Side-chain swaps in an antibody Fv against an acyl carrier protein

The target was an acyl carrier protein from Actinomycetes: MSTDVATAAETVRRIWTEVLGDAPGNGAGATFFESGGESITATRLVIRIEEELGAEIEVGDIFEEDPTLESLVRLVGARSGGSEVTP

The starting Fv, with heavy (H:) and light (L:) chains each numbered sequentially, was: VH: EVQLQQSGTVLARPGASVKMSCEASGYTFTVYYMHWVKQRPGQGLEWIGAINPKYGRASYIQKFKGKAKLTAVTSTTSVYMELSSLTNEDSAVYYCTLDDLLPDFYYWGQGTLVTVSA VL: EIVLTQSPVTLSVTPGDSVSLSCRASRDISEILHWFQQTSHESPRLLIKYGNILDSGIPSRFSGSGSGTDFTLSINSVETEDFGMYFCQQPLRRPYTFGGGTKLEIK

This is the structural model for those sequences.
């Protein structure tokens, strides 16, 4: 299954906003934890992304990377469609 | 009132295959992953893998790749696990469990006992 | 693979005793650890999530603590329905793994 890159980015942004609330006011540079994220919201974010986009994102990706929205969009793109691109 | 109803006890011979089911109700079937967990008698729990019923996409730990096959049927809101090339080490109770918006495994099926004997 | 090591393997107590069960992770898993109870050959029952959050409907005599690699499940004044197996589980990274379990049994 593949998803258009622009559509995937829109989906990730929507999920980020829904999970973290209205606090994207820190702009594109704020990280997940800087935006008020924590263990429950990290888990919800990962599940929503897997469900809607089929990307293989894990809770550990959030905790180890502390991504910005932009870097999360890139990570999801790299993990979509069952690519053999791995760490 | 989420419910996961699993198929009944299976007696099988080595080398055979078994297909067991987990019928889901009480929620929107395609929204949540279905996970499978193995428990041998008197032993701990072992995660086998999961299937996304929306996309039909399954993933497994390495040990179960080629051993287990997960499929989902939306019309009956059911997930199936087929175990192939059975050995005595496959004798266990197999649980399905639901990964909702919080992956906390709150809902579990009642388990399917598989016994492999000559 | 993240290994969870539970201790003790068996804990024999009398109703009314207070106990602590240990789960140690092979690497830092933050607070991403759940505790399950399994009694009488039933399906596992979620008790504690994210290290210290009591699941809905679980008696307040159960509590969880710890983060990183060392986690504890505590039962204040054990009741007869509490005897059984206790497992910790991490959903931080796949494969999701369980500890080997602690058997809580009547002395």
């Amino acid at each position: 299954m593949s998803t258009d890159v622009a559509t995937a980015a829109e989906t990730v942004r929507r999920i980020w906003t829904e999970v973290l609330g209205d606090a994207p006011g820190n702009g594109a540079g704020a990280t997940f934890f800087e935006s008020g994220g924590e263990s429950i919201t990290a888990t919800r974010l990962v599940i929503r992304i897997e469900e809607e986009l089929g990307a293989e994102i894990e809770v550990g990706d959030i905790f180890e990377e502390d991504p910005t929205l932009e870097s999360l969009v890139r990570l999801v793109g790299a993990r979509s469609g069952g690519s053999e691109v791995t760490p | 009132e989420v419910q996961l109803q699993q198929s009944g006890t299976v007696l099988a011979r080595p080398g055979a295959s078994v297909k067991m089911s987990c019928e889901a109700s009480g929620y929107t079937f395609t929204v949540y992953y279905m996970h499978w967990v193995k428990q041998r008698p008197g032993q701990g729990l072992e995660w086998i893998g999961a299937i996304n019923p929306k996309y039909g996409r399954a993933s497994y730990i390495q040990k179960f790749k080629g051993k287990a096959k997960l499929t989902a049927v939306t019309s009956t809101t059911s997930v199936y696990m087929e175990l192939s090339s059975l050995t005595n080490e496959d004798s266990a109770v197999y649980y399905c469990t639901l990964d909702d918006l919080l992956p906390d495994f709150y809902y579990w099926g009642q388990g399917t006992l598989v016994t492999v004997s000559a | 693979e993240i290994v969870l090591t539970q201790s003790p393997v068996t804990l024999s107590v009398t109703p009314g005793d207070s106990v602590s069960l240990s789960c140690r992770a092979s690497r830092d898993i933050s607070e991403i650890l759940h505790w399950f109870q399994q009694t009488s050959h039933e399906s596992p029952r979620l008790l504690i999530k994210y290290g210290n959050i009591l699941d809905s409907g679980i008696p307040s005599r159960f509590s969880g603590s710890g983060s990183g690699t060392d986690f504890t499940l505590s039962i204040n004044s054990v009741e007869t329905e509490d005897f059984g197996m206790y497992f910790c589980q991490q959903p931080l990274r796949r494969p999701y793994t369980f500890g080997g379990g602690t058997k809580l049994e009547i002395k």

Every structure and binding outcome here came from a model, and none was measured.

For this binder, H:Y32F was predicted to be roughly binding-neutral, so the starting design remained the reference, the best design so far. H:Tyr32 in CDR-H1 only grazed the target's Glu51, and the phenylalanine only grazed its Ile47. The hydroxyl removed by the swap seemed to have been doing little.

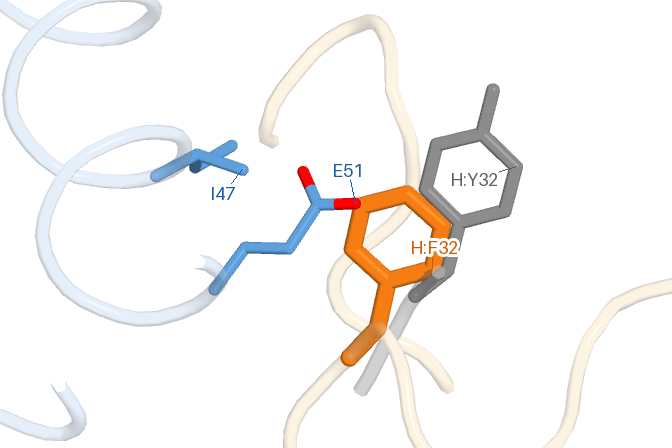
The H:Y32F swap near the target's Ile47 and Glu51, with the old side chain gray, the new one orange and target residues blue. Throughout, dashed lines are the polar contacts of just the one model drawn; the discussion ignores those that don't recur across predictions.

The swap H:L102A probably made little difference to predicted binding and was not kept. H:Leu102 in CDR-H3 brushed the target's Thr43, Arg44 and Ile47, and alanine still brushed Thr43 and Ile47. A side chain so loosely engaged could apparently be shortened at little cost.

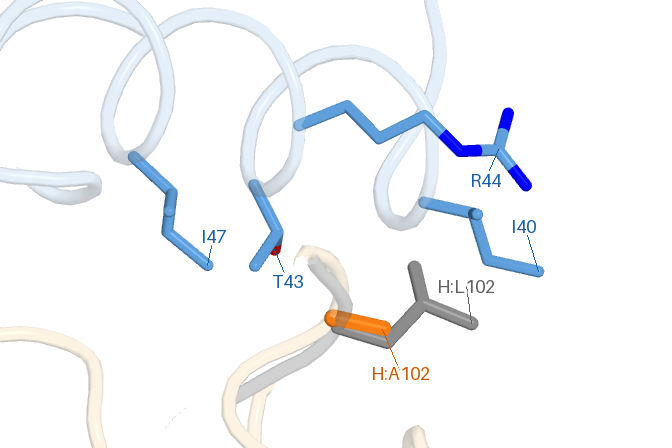
H:L102A with the target's Thr43, Arg44 and Ile47.

The H:Y55R variant was predicted to associate less readily than the reference. H:Tyr55 in CDR-H2 lay lightly against the target's Leu53 and Gly54. With arginine, the model could not place the binder reliably, so the cause remained unclear. Acidic target residues nearby were evidently not enough to make a positive charge useful here.

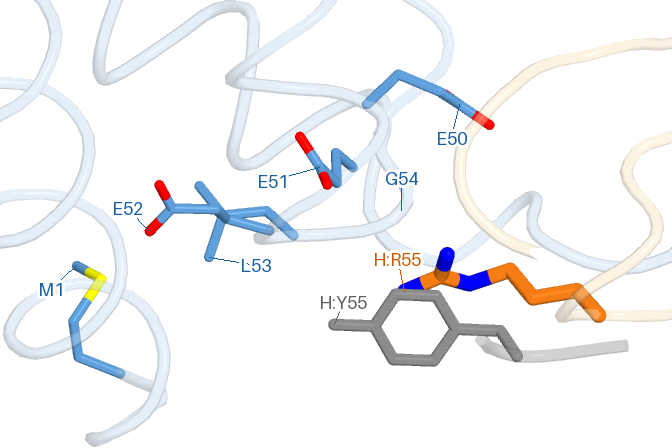
H:Y55R beside the target's stretch from Glu50 to Gly54.

With L:R27K in place, the binder was expected to hold the target about as before, and the reference stood. L:Arg27 in CDR-L1 formed a salt bridge with the target's Glu64. Lysine retained the positive charge, which may have sufficed, but the variant's pose was too uncertain to show whether the bridge survived.

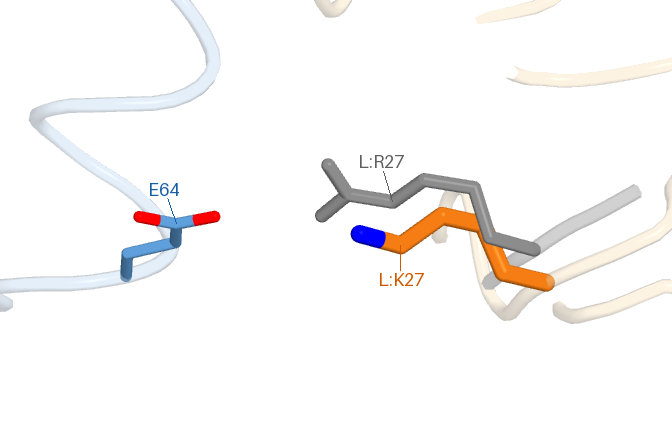
L:R27K and the target's Glu64.

According to the prediction, the L:E31M variant bound worse than the reference. L:Glu31 in CDR-L1 rested against the target's Ser39 and hydrogen-bonded to it. No dependable pose emerged for methionine, but its thioether is a poor substitute for a carboxylate as an acceptor, suggesting that the polar contact mattered.

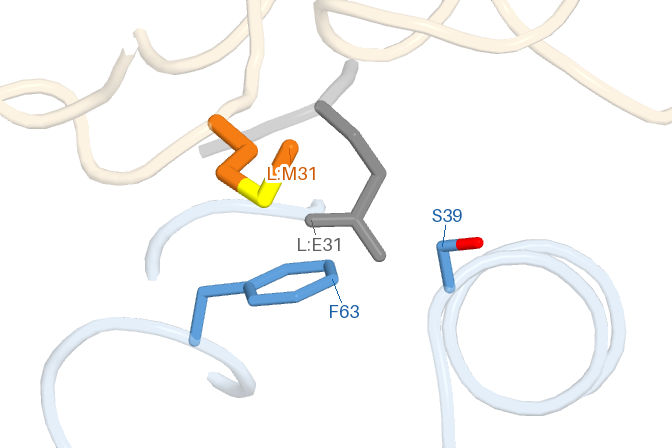
L:E31M with the target's Ser39 and Phe63.

The L:Y50R variant probably bound less strongly than the reference, as modelled. L:Tyr50 in CDR-L2 lay against the target's Ser39 and Ile40 and hydrogen-bonded to its Thr43. Arginine can donate hydrogen bonds, but it put a flexible, charged group beside uncharged residues. Its contacts could not be established.

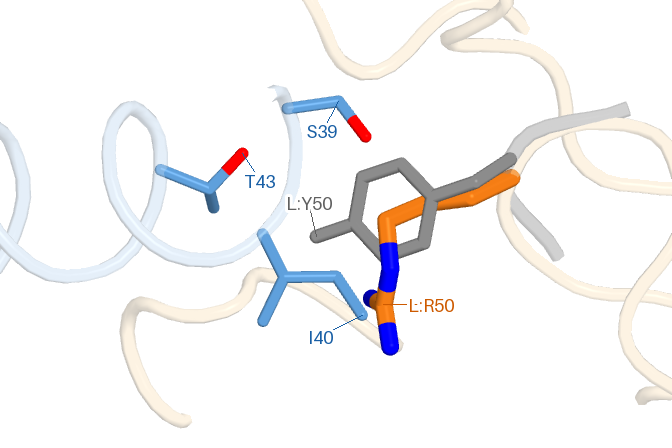
L:Y50R, laid onto the earlier design's pose, with the target's Ser39, Ile40 and Thr43.

For this binder, L:Y50N was computed to hinder binding. Asparagine is neutral and polar, but much shorter than tyrosine, and would struggle both to cover the target's Ile40 and to reach its Thr43. This variant also lacked a trustworthy pose.

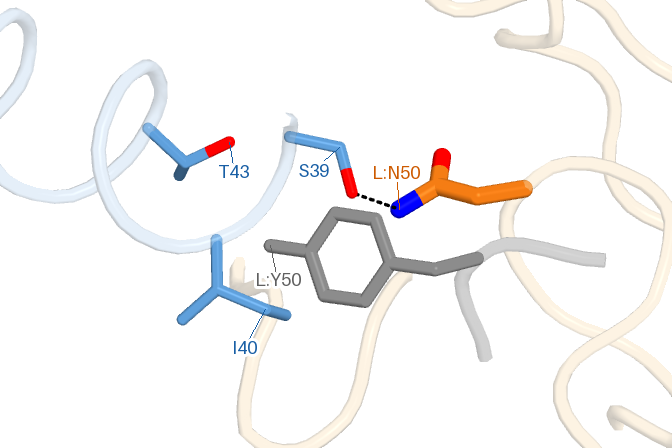
L:Y50N with the target's Ser39, Ile40 and Thr43.

The swap L:Y50K probably impaired predicted binding and left the pose unresolved. Lysine offered length and a donor group, but no flat surface. Taken together, the replacements of L:Tyr50 suggested that this patch favored an aromatic ring with a well-placed hydroxyl, and that polarity alone was insufficient.

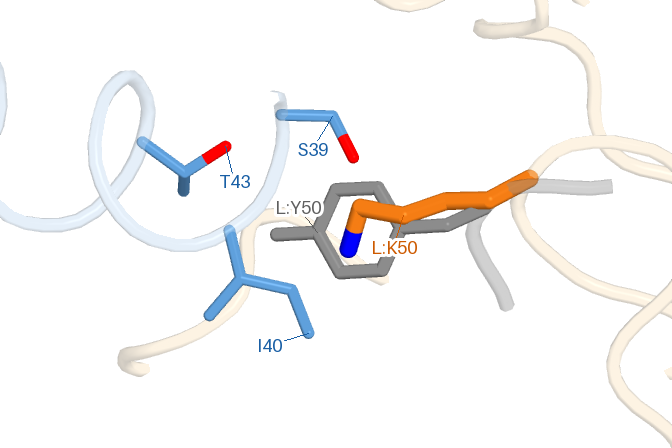
L:Y50K with the target's Ser39, Ile40 and Thr43.

The L:R93S variant was predicted to associate less readily than the reference. L:Arg93 in CDR-L3 made salt bridges with the target's Glu58, Asp61 and Glu64, hydrogen-bonded to its Gly60 backbone, and packed against Gly60 and Asp61. Although the new pose was uncertain, serine plainly lacked the charge and reach to serve that acidic cluster, a likely reason for the loss.

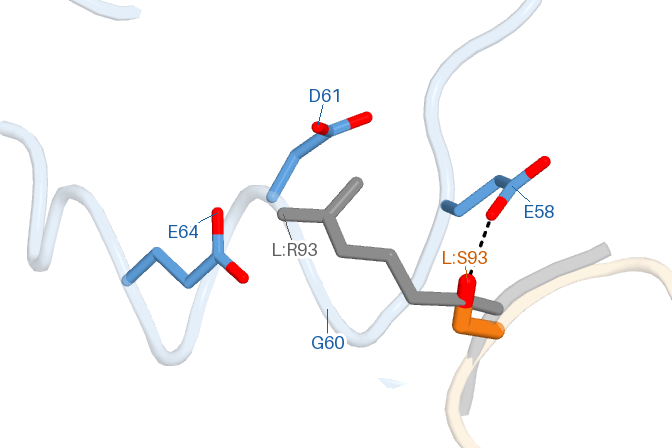
L:R93S with the target's Glu58, Gly60, Asp61 and Glu64.

With H:R57G and L:R27Y made together, the binder was expected to hold the target more loosely. H:Arg57 in CDR-H2 had leaned on the target's Glu56 and formed a salt bridge with it, while L:Arg27 had paired with its Glu64. Neither glycine nor tyrosine can form a salt bridge. The model settled on no reliable pose, and the cost could not be divided between the swaps.

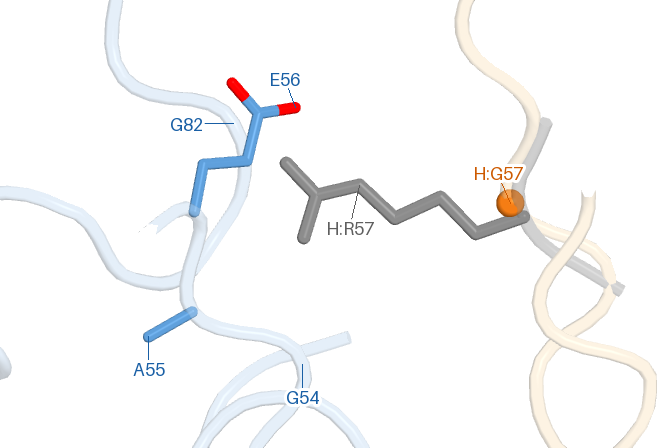
H:R57G, laid onto the earlier design's pose, near the target's Gly54, Ala55 and Glu56.

According to the prediction, the H:D100V variant bound better than the reference, and it became the new reference. H:Asp100 in CDR-H3 had only skimmed the target's Ile47, and valine made no persistent target contact. Elsewhere, H:Tyr55 gained a hydrogen bond to the backbone of the target's Glu51. The benefit was presumably indirect, perhaps from an altered loop or from removing a negative charge near an acidic target.

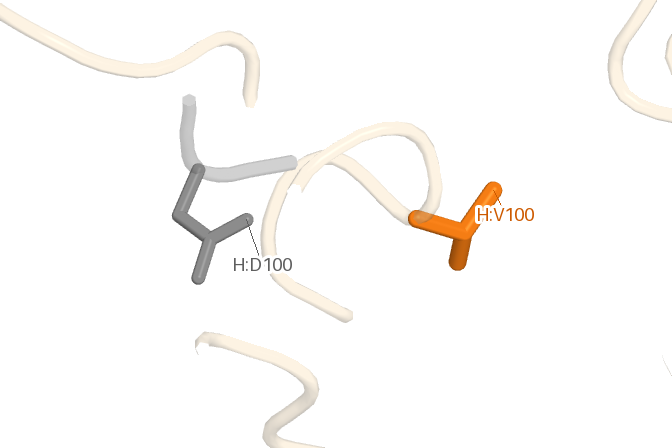
H:D100V, with the old binder laid onto the new pose and no target residue close enough to draw.

The variant combining H:L102M and L:I32M probably bound less strongly, as modelled, and was set aside. H:Leu102 had packed against the target's Ile47, whereas methionine met its Ile40. In CDR-L1, L:Met32 touched the target's Ser39, Val59 and Phe63, just as L:Ile32 had. The pose shifted: H:Pro103 gained contact with Ile47 and L:Glu31 a hydrogen bond to Ser39, while H:Tyr55 lost its bond to Glu51. Flexible methionines may have fitted less snugly than branched side chains, but neither swap could be singled out.

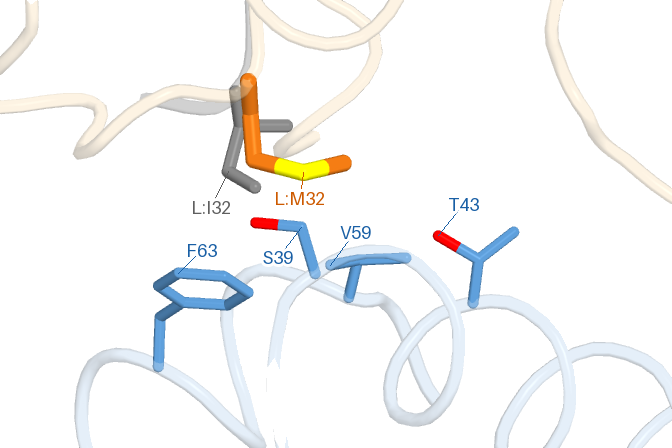
L:I32M with the target's Ser39, Thr43, Val59 and Phe63.

For this binder, H:Y32H together with L:E31D was computed to help binding, and both were carried forward. H:Tyr32 had no lasting target contact in the reference, but histidine hydrogen-bonded to the target's Glu51. L:Glu31 had rested on the target's Ser39 and Phe63, and the shorter aspartate hydrogen-bonded to Ser39. As the pose moved, L:Tyr50 gained packing against the target's Thr43, and H:Tyr55 lost its bond to the Glu51 backbone. The new polar contacts plausibly contributed, though neither swap was tested alone.

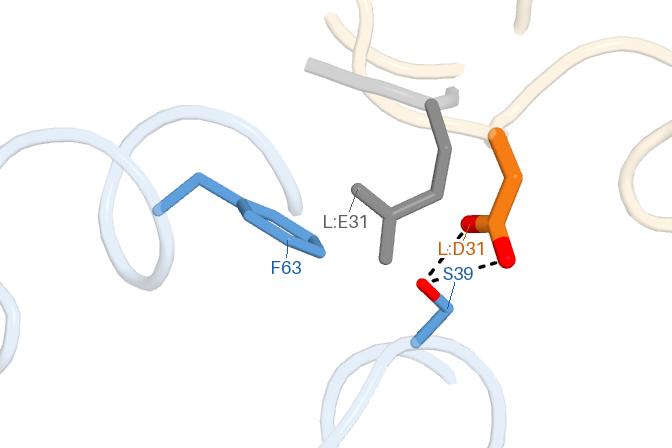
L:E31D with the target's Ser39 and Phe63.

The swap H:L101D probably improved predicted binding, and it joined the reference. H:Leu101 in CDR-H3 grazed the target's Arg44, Ile47 and Arg48, and aspartate still grazed Arg44 and Ile47. H:Leu102 gained packing on Arg44, while L:Arg94 lost a salt bridge with the target's Glu56. A carboxylate may have suited this locally basic patch better than leucine, although it formed no salt bridge in this model.

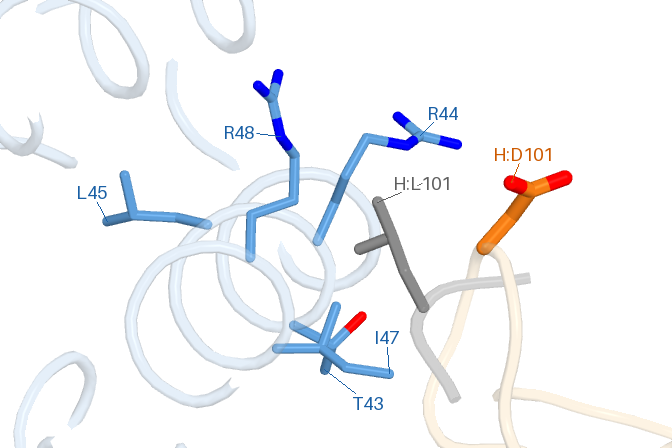
H:L101D near the target's Arg44, Ile47 and Arg48.

The H:P103L variant was predicted to associate less readily than the reference and was dropped. Both proline and leucine at this CDR-H3 position packed against the target's Thr43 and Ile47. H:Asp101 gained a salt bridge with the target's Arg44, but L:Tyr50 lost its packing on Thr43. Proline's compact, rigid ring may have held the loop in a better shape, and an added salt bridge did not guarantee a gain.

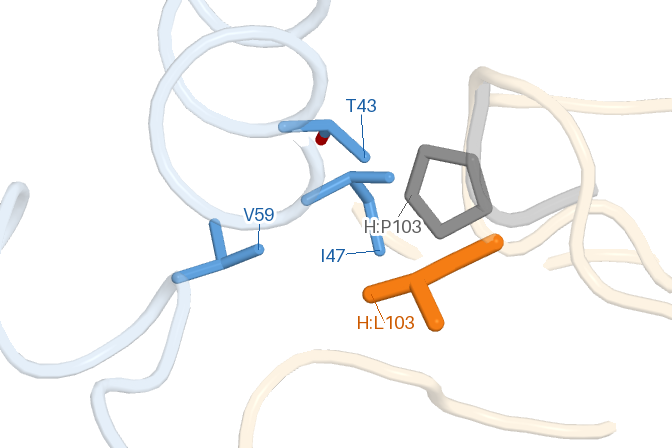
H:P103L with the target's Thr43, Ile47 and Val59.

The best design overall carried H:Y32H, H:D100V, H:L101D and L:E31D. It had a confidently modelled interface and was predicted to bind far better than the start.

Its sequence was: VH: EVQLQQSGTVLARPGASVKMSCEASGYTFTVHYMHWVKQRPGQGLEWIGAINPKYGRASYIQKFKGKAKLTAVTSTTSVYMELSSLTNEDSAVYYCTLDVDLPDFYYWGQGTLVTVSA VL: EIVLTQSPVTLSVTPGDSVSLSCRASRDISDILHWFQQTSHESPRLLIKYGNILDSGIPSRFSGSGSGTDFTLSINSVETEDFGMYFCQQPLRRPYTFGGGTKLEIK

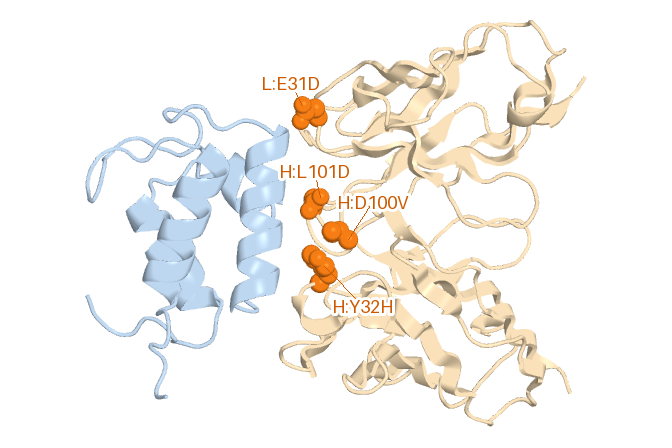
The whole final complex, with the target pale blue, the binder pale orange and the side chains that differ from the start as orange spheres.

The predictions favored positive charge facing the target's acidic side chains, above all L:Arg93 at Glu58, Asp61 and Glu64. L:Arg94 paired with Glu50 and L:Arg27 with Glu64, with lysine tolerated in place of L:Arg27. Around the target's Ser39, Ile40 and Thr43, they favored the ring and hydroxyl of L:Tyr50 and a carboxylate at L:31. Compact nonpolar side chains covered the hydrophobic surface, with L:Ile32 on Val59 and Phe63, and H:Pro103 on Thr43 and Ile47. H:His32 supplied a hydrogen bond to Glu51, and H:Tyr55 lay along Leu53 and Gly54. In CDR-H3, valine was preferred at H:100 and aspartate at H:101, near the target's Arg44.

The predictions argued against arginine, asparagine or lysine at L:50, serine at L:93, methionine at L:31, arginine at H:55 and leucine at H:103. They also disfavored removing H:Arg57 and L:Arg27 together, or placing methionine at both H:102 and L:32. Charge appeared to pay only where it matched the local surface of the target.